# Mutating a minibinder against a RelE/StbE family toxin

The target is a type II toxin-antitoxin mRNA interferase toxin of the RelE/StbE family, from Bacteria candidate phyla: MQVSFSPQFIRLFRKLPSALQEEALEKIEVFKDASNHQQLKVHKLKGELKNCYSFSVNYQYRILFLYFDKRKTEAVLLTVGDHDVYRGQ

The starting binder has 66 residues: MKSLIEVSLDIFEMIMKGELTIEEAKELAKKIAIERGDAPKDFESEEDMKERFSEYFTAMYVLANQ

Predicted structure:
Amino acid sequence: MQVSFSPQFIRLFRKLPSALQEEALEKIEVFKDASNHQQLKVHKLKGELKNCYSFSVNYQYRILFLYFDKRKTEAVLLTVGDHDVYRGQ
Amino acid sequence: MKSLIEVSLDIFEMIMKGELTIEEAKELAKKIAIERGDAPKDFESEEDMKERFSEYFTAMYVLANQ
């Protein structure tokens, strides 16, 4: 599947420590193969962001994204951050 | 030629600059998708297209204002 980056994602990504940037890029490559989505703990969010999804970078950080098309062939990465940011979502 | 995603991201930047409302942005994106012939390929209907762009721009706006 194809992945695109929002301007906000790029800004947040650039603020991450270098080691976390490398880990995130690795997980983004894993995410491009949909057979890996269960291991990345891809799941749909609730509430105001109910049409968004997240996947794990590690035990602490997640990436939020949405599917651009209904066939789920294209995804847009929206944010990266500590998973606690999304707890009430 | 930019992809529809890339065009949509450019339109979102106009929202953040105050140049478009979310309502104007979804209509502009819909118009571009129809002109390019993307509607039958990427969306089930014109109403589906409006709904998808509305969800897309709303989610990005909410996240950008956190």

The site centers on the target strands that carry L66, F68, V76 and L78. Around them lie target S6, P7 and Q8, the loop containing E48, L49 and N51, and a charged stretch from D69 to E74. The starting binder covers this surface mainly with helices 1 and 4. None of these binders has been made or assayed, so all structures and binding effects are predictions.

Mutations always refer to the binder. Each mutant is built on the best design so far, which I call the reference, and is compared with it.

## Helix 4 and the central strands

R52N shortens a helix 4 arginine that hydrogen bonds to the backbone of target Y67. Predicted affinity decreases, and the starting design stays the reference. The new asparagine cannot be placed reliably, so any explanation is tentative, but it has neither the reach nor the charge of arginine.

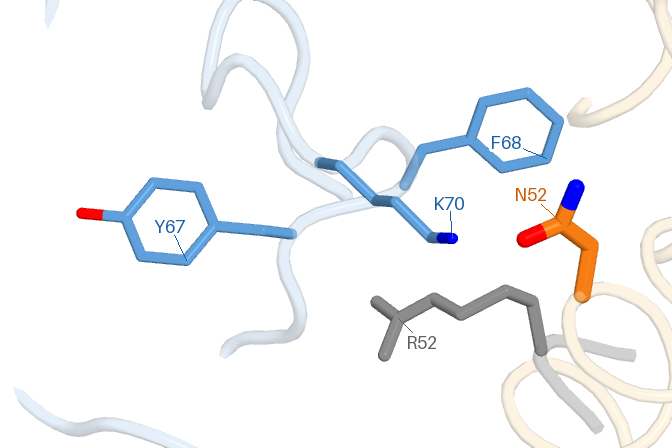
R52N beside target Y67, F68 and K70, with the old side chain in gray, the new one in orange and target residues in blue. These views use one predicted model apiece and draw its polar contacts as dashes; the discussion ignores those that don't recur across predictions.

Y56F removes the hydroxyl from a helix 4 ring that rests against target L66, F68 and V76. The mutant is predicted to bind better and becomes the reference. F56 keeps the same partners, and binder M60 picks up a contact with target S6. The patch under the ring is nonpolar, so phenylalanine probably covers it without the cost of taking a hydroxyl out of water.

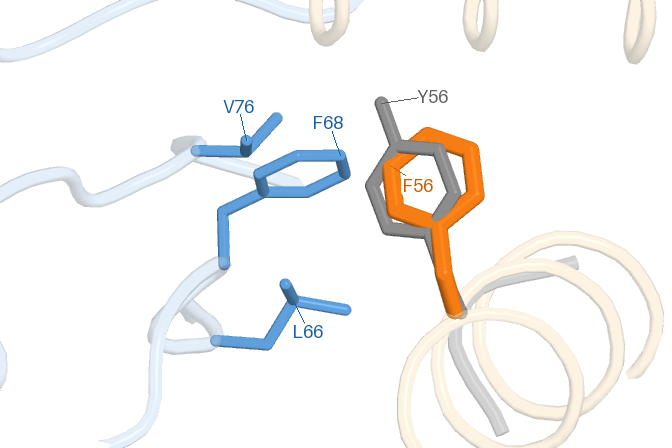
Y56F with target L66, F68 and V76.

R52Q puts glutamine in place of the arginine that bonds to the target Y67 backbone. The predicted effect is negative, so R52 stays. Q52 hydrogen bonds to the backbone of both Y67 and F68 and also lies against F68. Backbone bonding alone thus seems insufficient, and arginine's length or its positive charge near target D69 may matter.

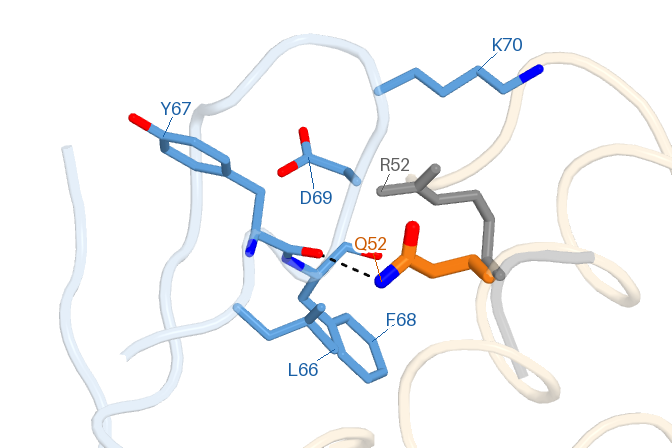
R52Q alongside target residues L66 through K70.

I32A trims a helix 2 residue that has no lasting contact with the target. Predicted affinity is essentially unchanged, and the mutation is not kept. Alanine makes no lasting contact either. Binder M60 loses its contact with target S6, which suggests that this contact counts for little.

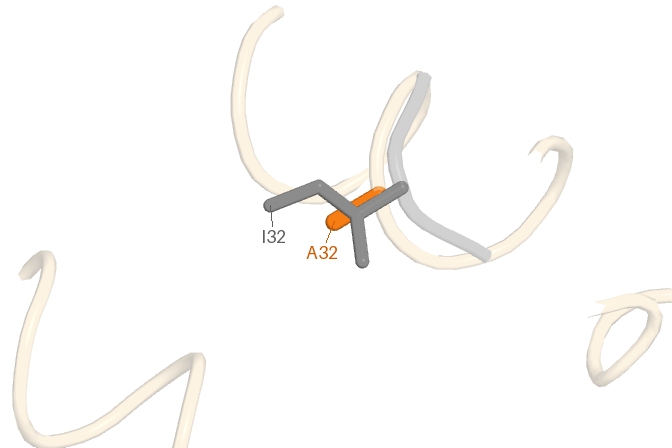
I32A, with no target residue near enough to show.

D48A and R52F come together in helix 4, where D48 grazes target K70 and R52 bonds to the Y67 backbone. The pair is predicted to destabilize the complex and is dropped. A48 has no stable partner, while F52 leans on target F68 but cannot donate a side-chain hydrogen bond. Losing arginine is a plausible cause, given the earlier mutants, although D48A may contribute.

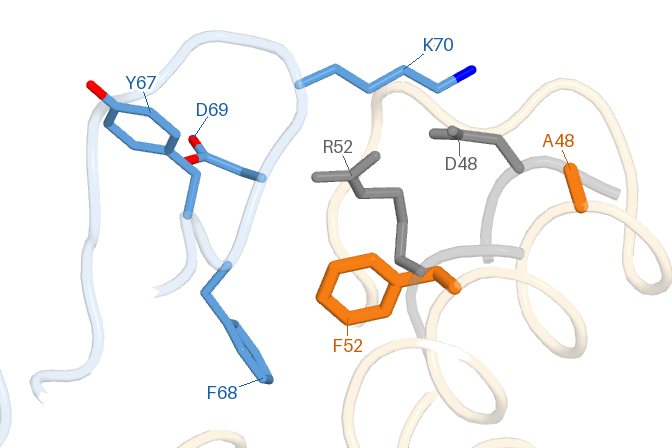
R52F and D48A with target Y67, F68, D69 and K70.

## Helix 1 beside F68 and P7

L4I and E13L alter a leucine that contacts target F68 and a glutamate that only brushes target P7. This mutant is predicted to bind worse, and the reference stands. I4 still meets F68 and L13 still brushes P7, so the contacts neither explain the loss nor show which mutation causes it.

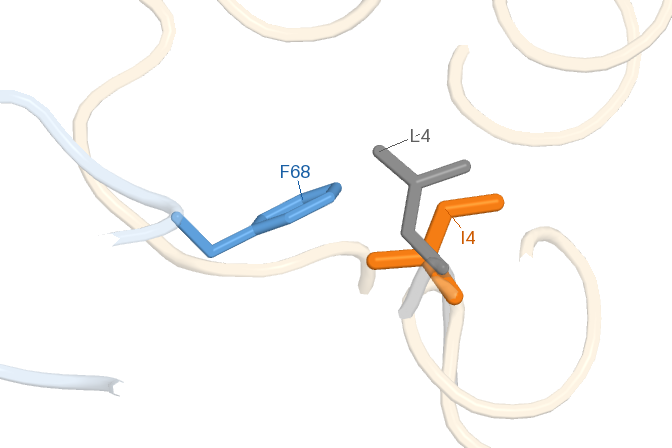
L4I next to target F68.

E13R reverses the charge of that same glutamate at the edge of target P7. Predicted affinity is lower, so E13 is retained. R13 is just as marginal a contact. Elsewhere, the backbone of binder A64 gains a hydrogen bond to target Q8, but binder L9 loses target S6 and binder E44 loses its salt bridge to target K70. The penalty may therefore be indirect.

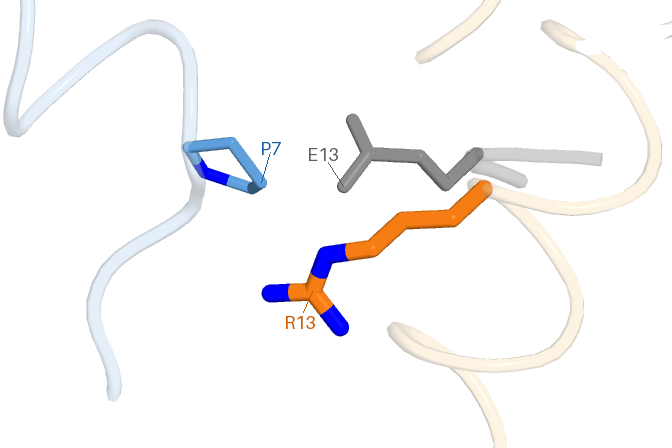
E13R near target P7.

## The charged edge and the strands beside it

D42Y replaces a helix 3 aspartate that sits close to another negative charge, target E74. Predicted affinity increases sharply, and this mutant, which also carries F56, is the new reference. Y42 lies against target F68, D69 and E74. The mutation probably does two jobs, removing charge repulsion and adding a broad ring that covers more surface. That apparently outweighs the contacts that binder I5, E44 and M60 lose with target V76, K70 and S6, respectively.

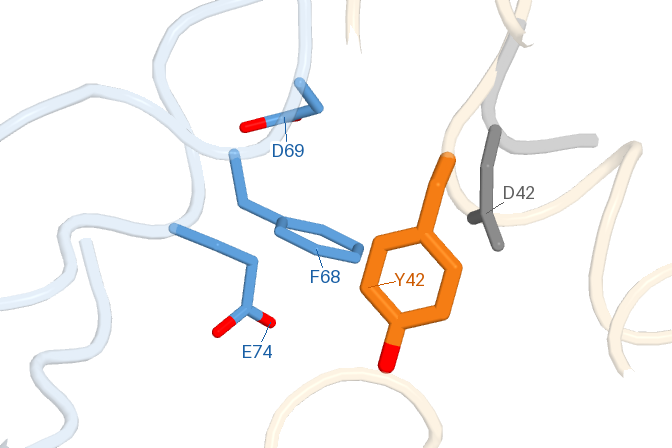
D42Y with target F68, D69 and E74.

L9F and R52Y introduce rings in place of a helix 1 leucine touching target S6 and the arginine bonded to target Y67. The predicted effect is strongly negative, and the pair is discarded. F9 spreads over target F5, S6, P7 and V76, while Y52 contacts F68 without the backbone bond. The other substitutions at 52 make R52Y a suspect, but this mutant cannot separate the two mutations.

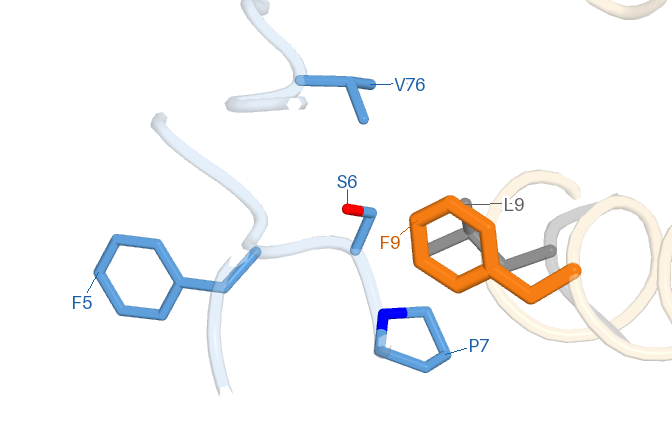
L9F with target F5, S6, P7 and V76.

F56L exchanges the ring lying on target L66, F68 and V76 for a smaller aliphatic side chain. The mutant is predicted to bind worse, so F56 remains. Leucine reaches the same residues, and the backbone of binder L63 gains a hydrogen bond to target Q8. Read together with Y56F, this suggests that the patch prefers a side chain that is both broad and fully nonpolar.

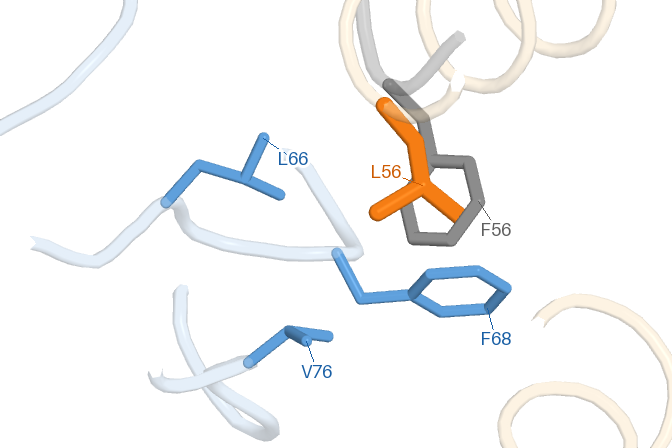
F56L with target L66, F68 and V76.

L9F is next combined with Y42P. In the reference, L9 touches target S6, and Y42 covers F68, D69 and E74. Predicted affinity is much lower, and the reference is unchanged. F9 again reaches target F5, S6, P7 and V76, but P42 retains only D69. Proline gives up the aromatic surface and may distort helix 3, a likely source of the loss, though it is not tested alone.

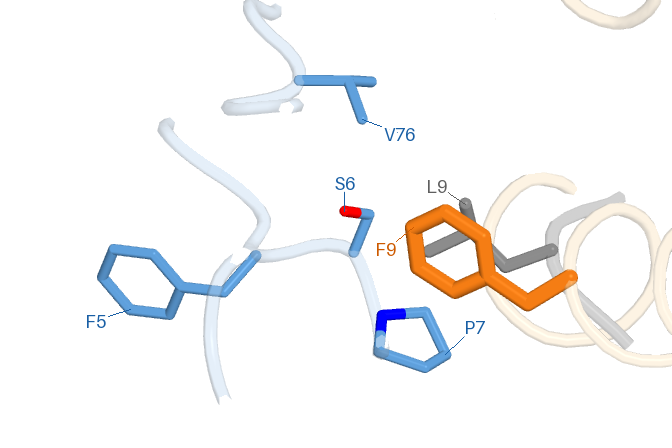
L9F, from the mutant with Y42P, beside target F5, S6, P7 and V76.

I5Y enlarges a helix 1 residue in contact with target F68 and E74. It is predicted to destabilize the complex severely and is not kept. Y5 meets target S4, F68 and V76 and hydrogen bonds to the F5 backbone. However, binder L9, E13 and F43 lose their respective contacts with target S6, P7 and F68. The ring may be too bulky here, making its own contacts at the expense of others.

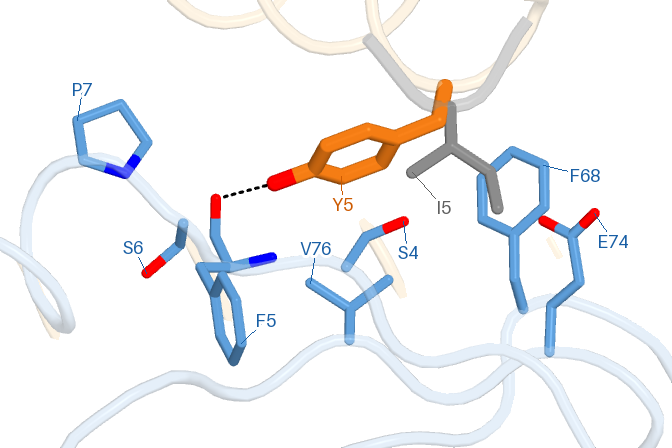
I5Y among target S4, F5, S6, P7, F68, E74 and V76.

## Along helices 4 and 1

R52N and A64S change the arginine bonded to target Y67 and an alanine near the end of helix 4 that skims target Q8. Predicted affinity decreases steeply, so neither is carried forward. S64 forms a hydrogen bond to Q8, but N52 makes only glancing contact with target Y67 through K70, and binder E44 loses its salt bridge to K70. This agrees with the result for R52N alone and leaves the effect of S64 unresolved.

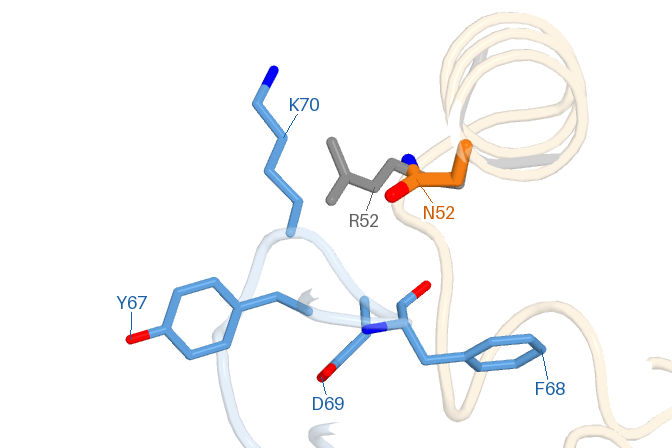
R52N with target Y67, F68, D69 and K70.

I32V and V62I pair a helix 2 position off the interface with a helix 4 valine that touches target L49. The predicted effect is neutral, and the reference stays. V32 still has no lasting target contact, while the larger I62 reaches E48 as well as L49. The added contact at this rim appears to be worth little.

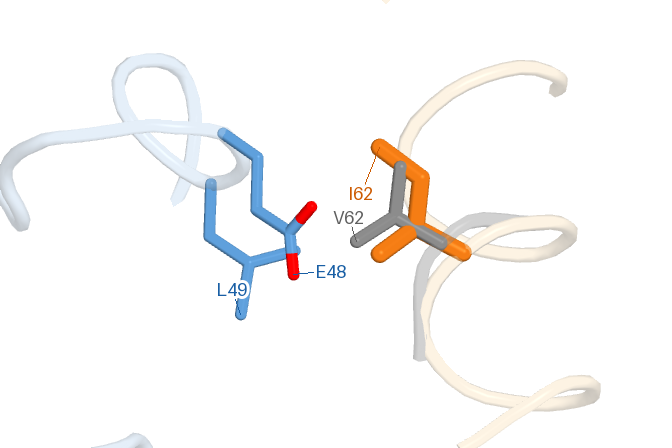
V62I beside target E48 and L49.

S8D puts an aspartate in helix 1, where serine lightly touches target F68. The mutant is predicted to bind far worse, and S8 is kept. D8 sits more firmly against F68, which probably forces a carboxylate to shed water beside a nonpolar ring that offers no compensation. Closer contact is of little use when the chemistry is mismatched.

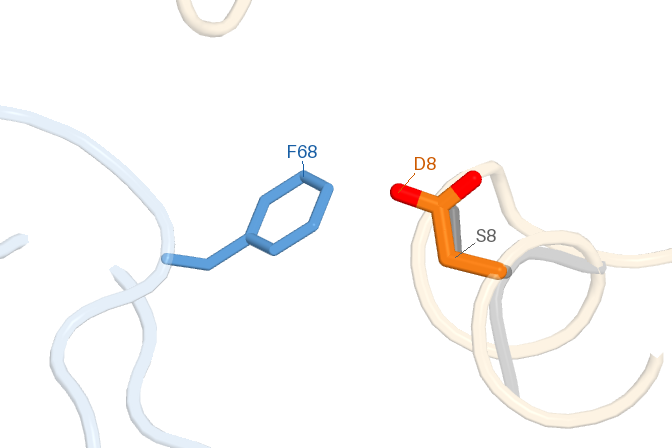
S8D next to target F68.

L9F and V62I enlarge the leucine at target S6 and the valine at target L49. Together they are predicted to stabilize the complex, and both join Y42 and F56 in the reference. F9 covers target F5, S6, P7 and V76, I62 contacts E48 and L49, and the binder L63 backbone bonds to target Q8. Since V62I makes no clear difference alongside I32V, the wider footprint of F9 is the likelier contributor, although neither mutation is tested alone. In the earlier L9F mutants, the partner mutation may have masked a benefit.

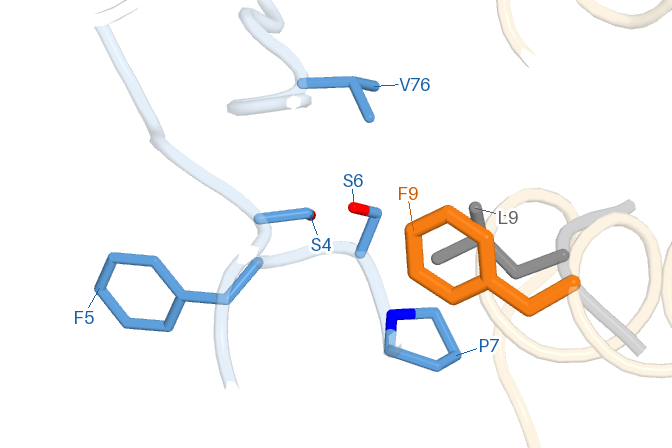
L9F with target S4, F5, S6, P7 and V76.

K50D reverses a charge on helix 4 at a position with no persistent target contact. Predicted affinity stays about level, and K50 remains. D50 does not engage the target either, which probably explains why aspartate is tolerated here and not at position 8.

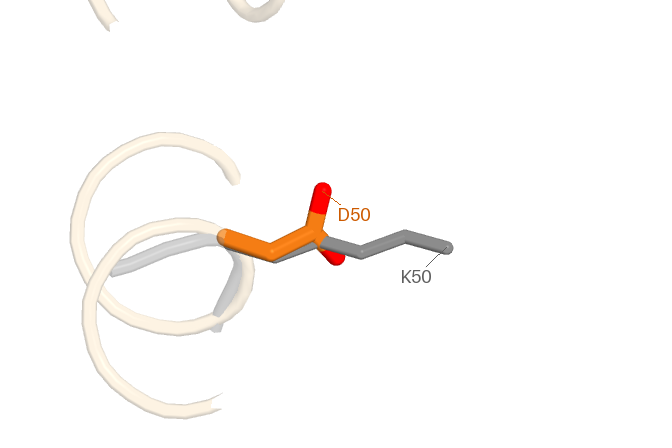
K50D, with no target residue close enough to draw.

E55L makes a helix 4 residue that lies against target N51 nonpolar. The mutant is predicted to bind about as well as the reference and is not adopted. L55 keeps the N51 contact, so that contact does not seem to need a charge. Binder E44 loses its salt bridge to target K70 and binder F56 loses target L66, with no evident net cost.

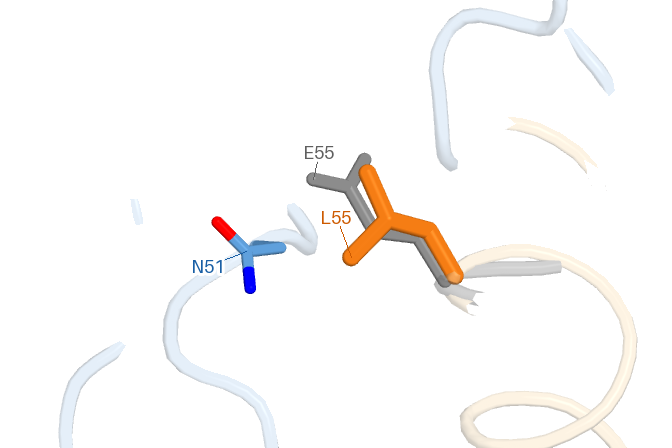
E55L beside target N51.

F9I and A59G shrink two side chains. F9 spans target F5, S6, P7 and V76, while A59 in helix 4 lightly contacts target L49, C52, L66 and L78. The predicted effect is large and negative, so the reference holds. I9 retains only P7, G59 only grazes C52, and binder F56 loses target L66. Reduced coverage could account for this, as could glycine's tendency to loosen a helix, and the two mutations cannot be disentangled.

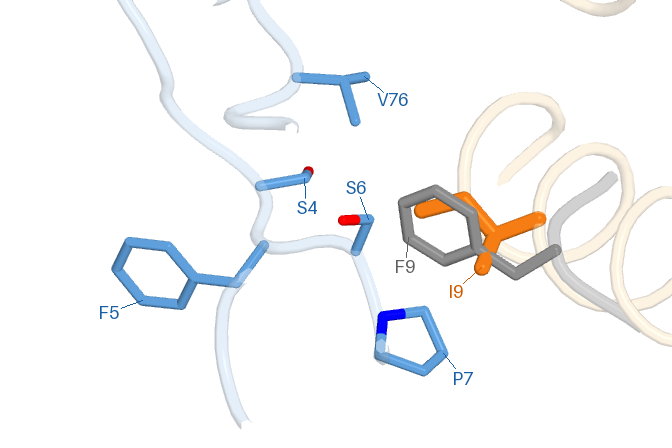
F9I with target S4, F5, S6, P7 and V76.

## The interface as a whole

The best design carries L9F, D42Y, Y56F and V62I, and its predicted affinity is far higher than that of the start: MKSLIEVSFDIFEMIMKGELTIEEAKELAKKIAIERGDAPKYFESEEDMKERFSEFFTAMYILANQ

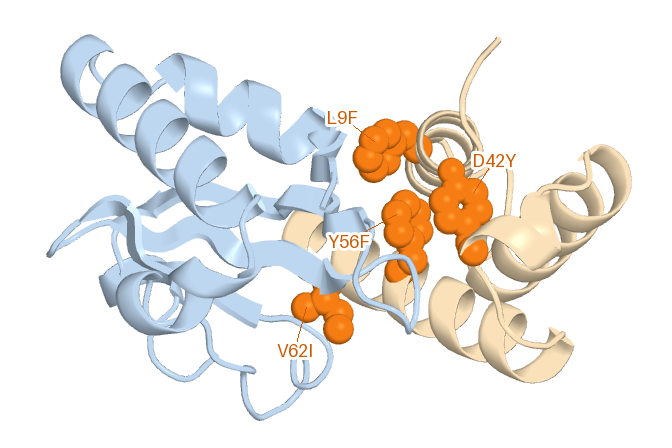
The final complex, with the target in pale blue, the binder in pale orange and the side chains that differ from the start as orange spheres.

The predictions favor a binder that surrounds target F68 with nonpolar and aromatic side chains, here L4, I5, Y42, F43, F53 and F56. The clearest evidence comes from single mutations. Position 42 does far better with tyrosine than with an acid beside target E74, and position 56 prefers phenylalanine to either tyrosine or leucine.

Around that core, the predictions favor arginine at 52, near target Y67 and D69, as every mutant that replaces it fares worse. Phenylalanine at 9 appears to suit target F5, S6, P7 and V76, although that evidence comes from paired mutations. Aliphatic residues at 62 and 63 cover the area around target L49, while positions 32, 50 and 55 tolerate the substitutions tried.

The predictions argue against aspartate at 8, a bulky tyrosine at 5 and arginine at 13. With less certainty, they also argue against proline at 42 and against shrinking positions 9 and 59 together. An added contact is most likely to help when it matches the local chemistry and leaves the cluster around target F68 intact.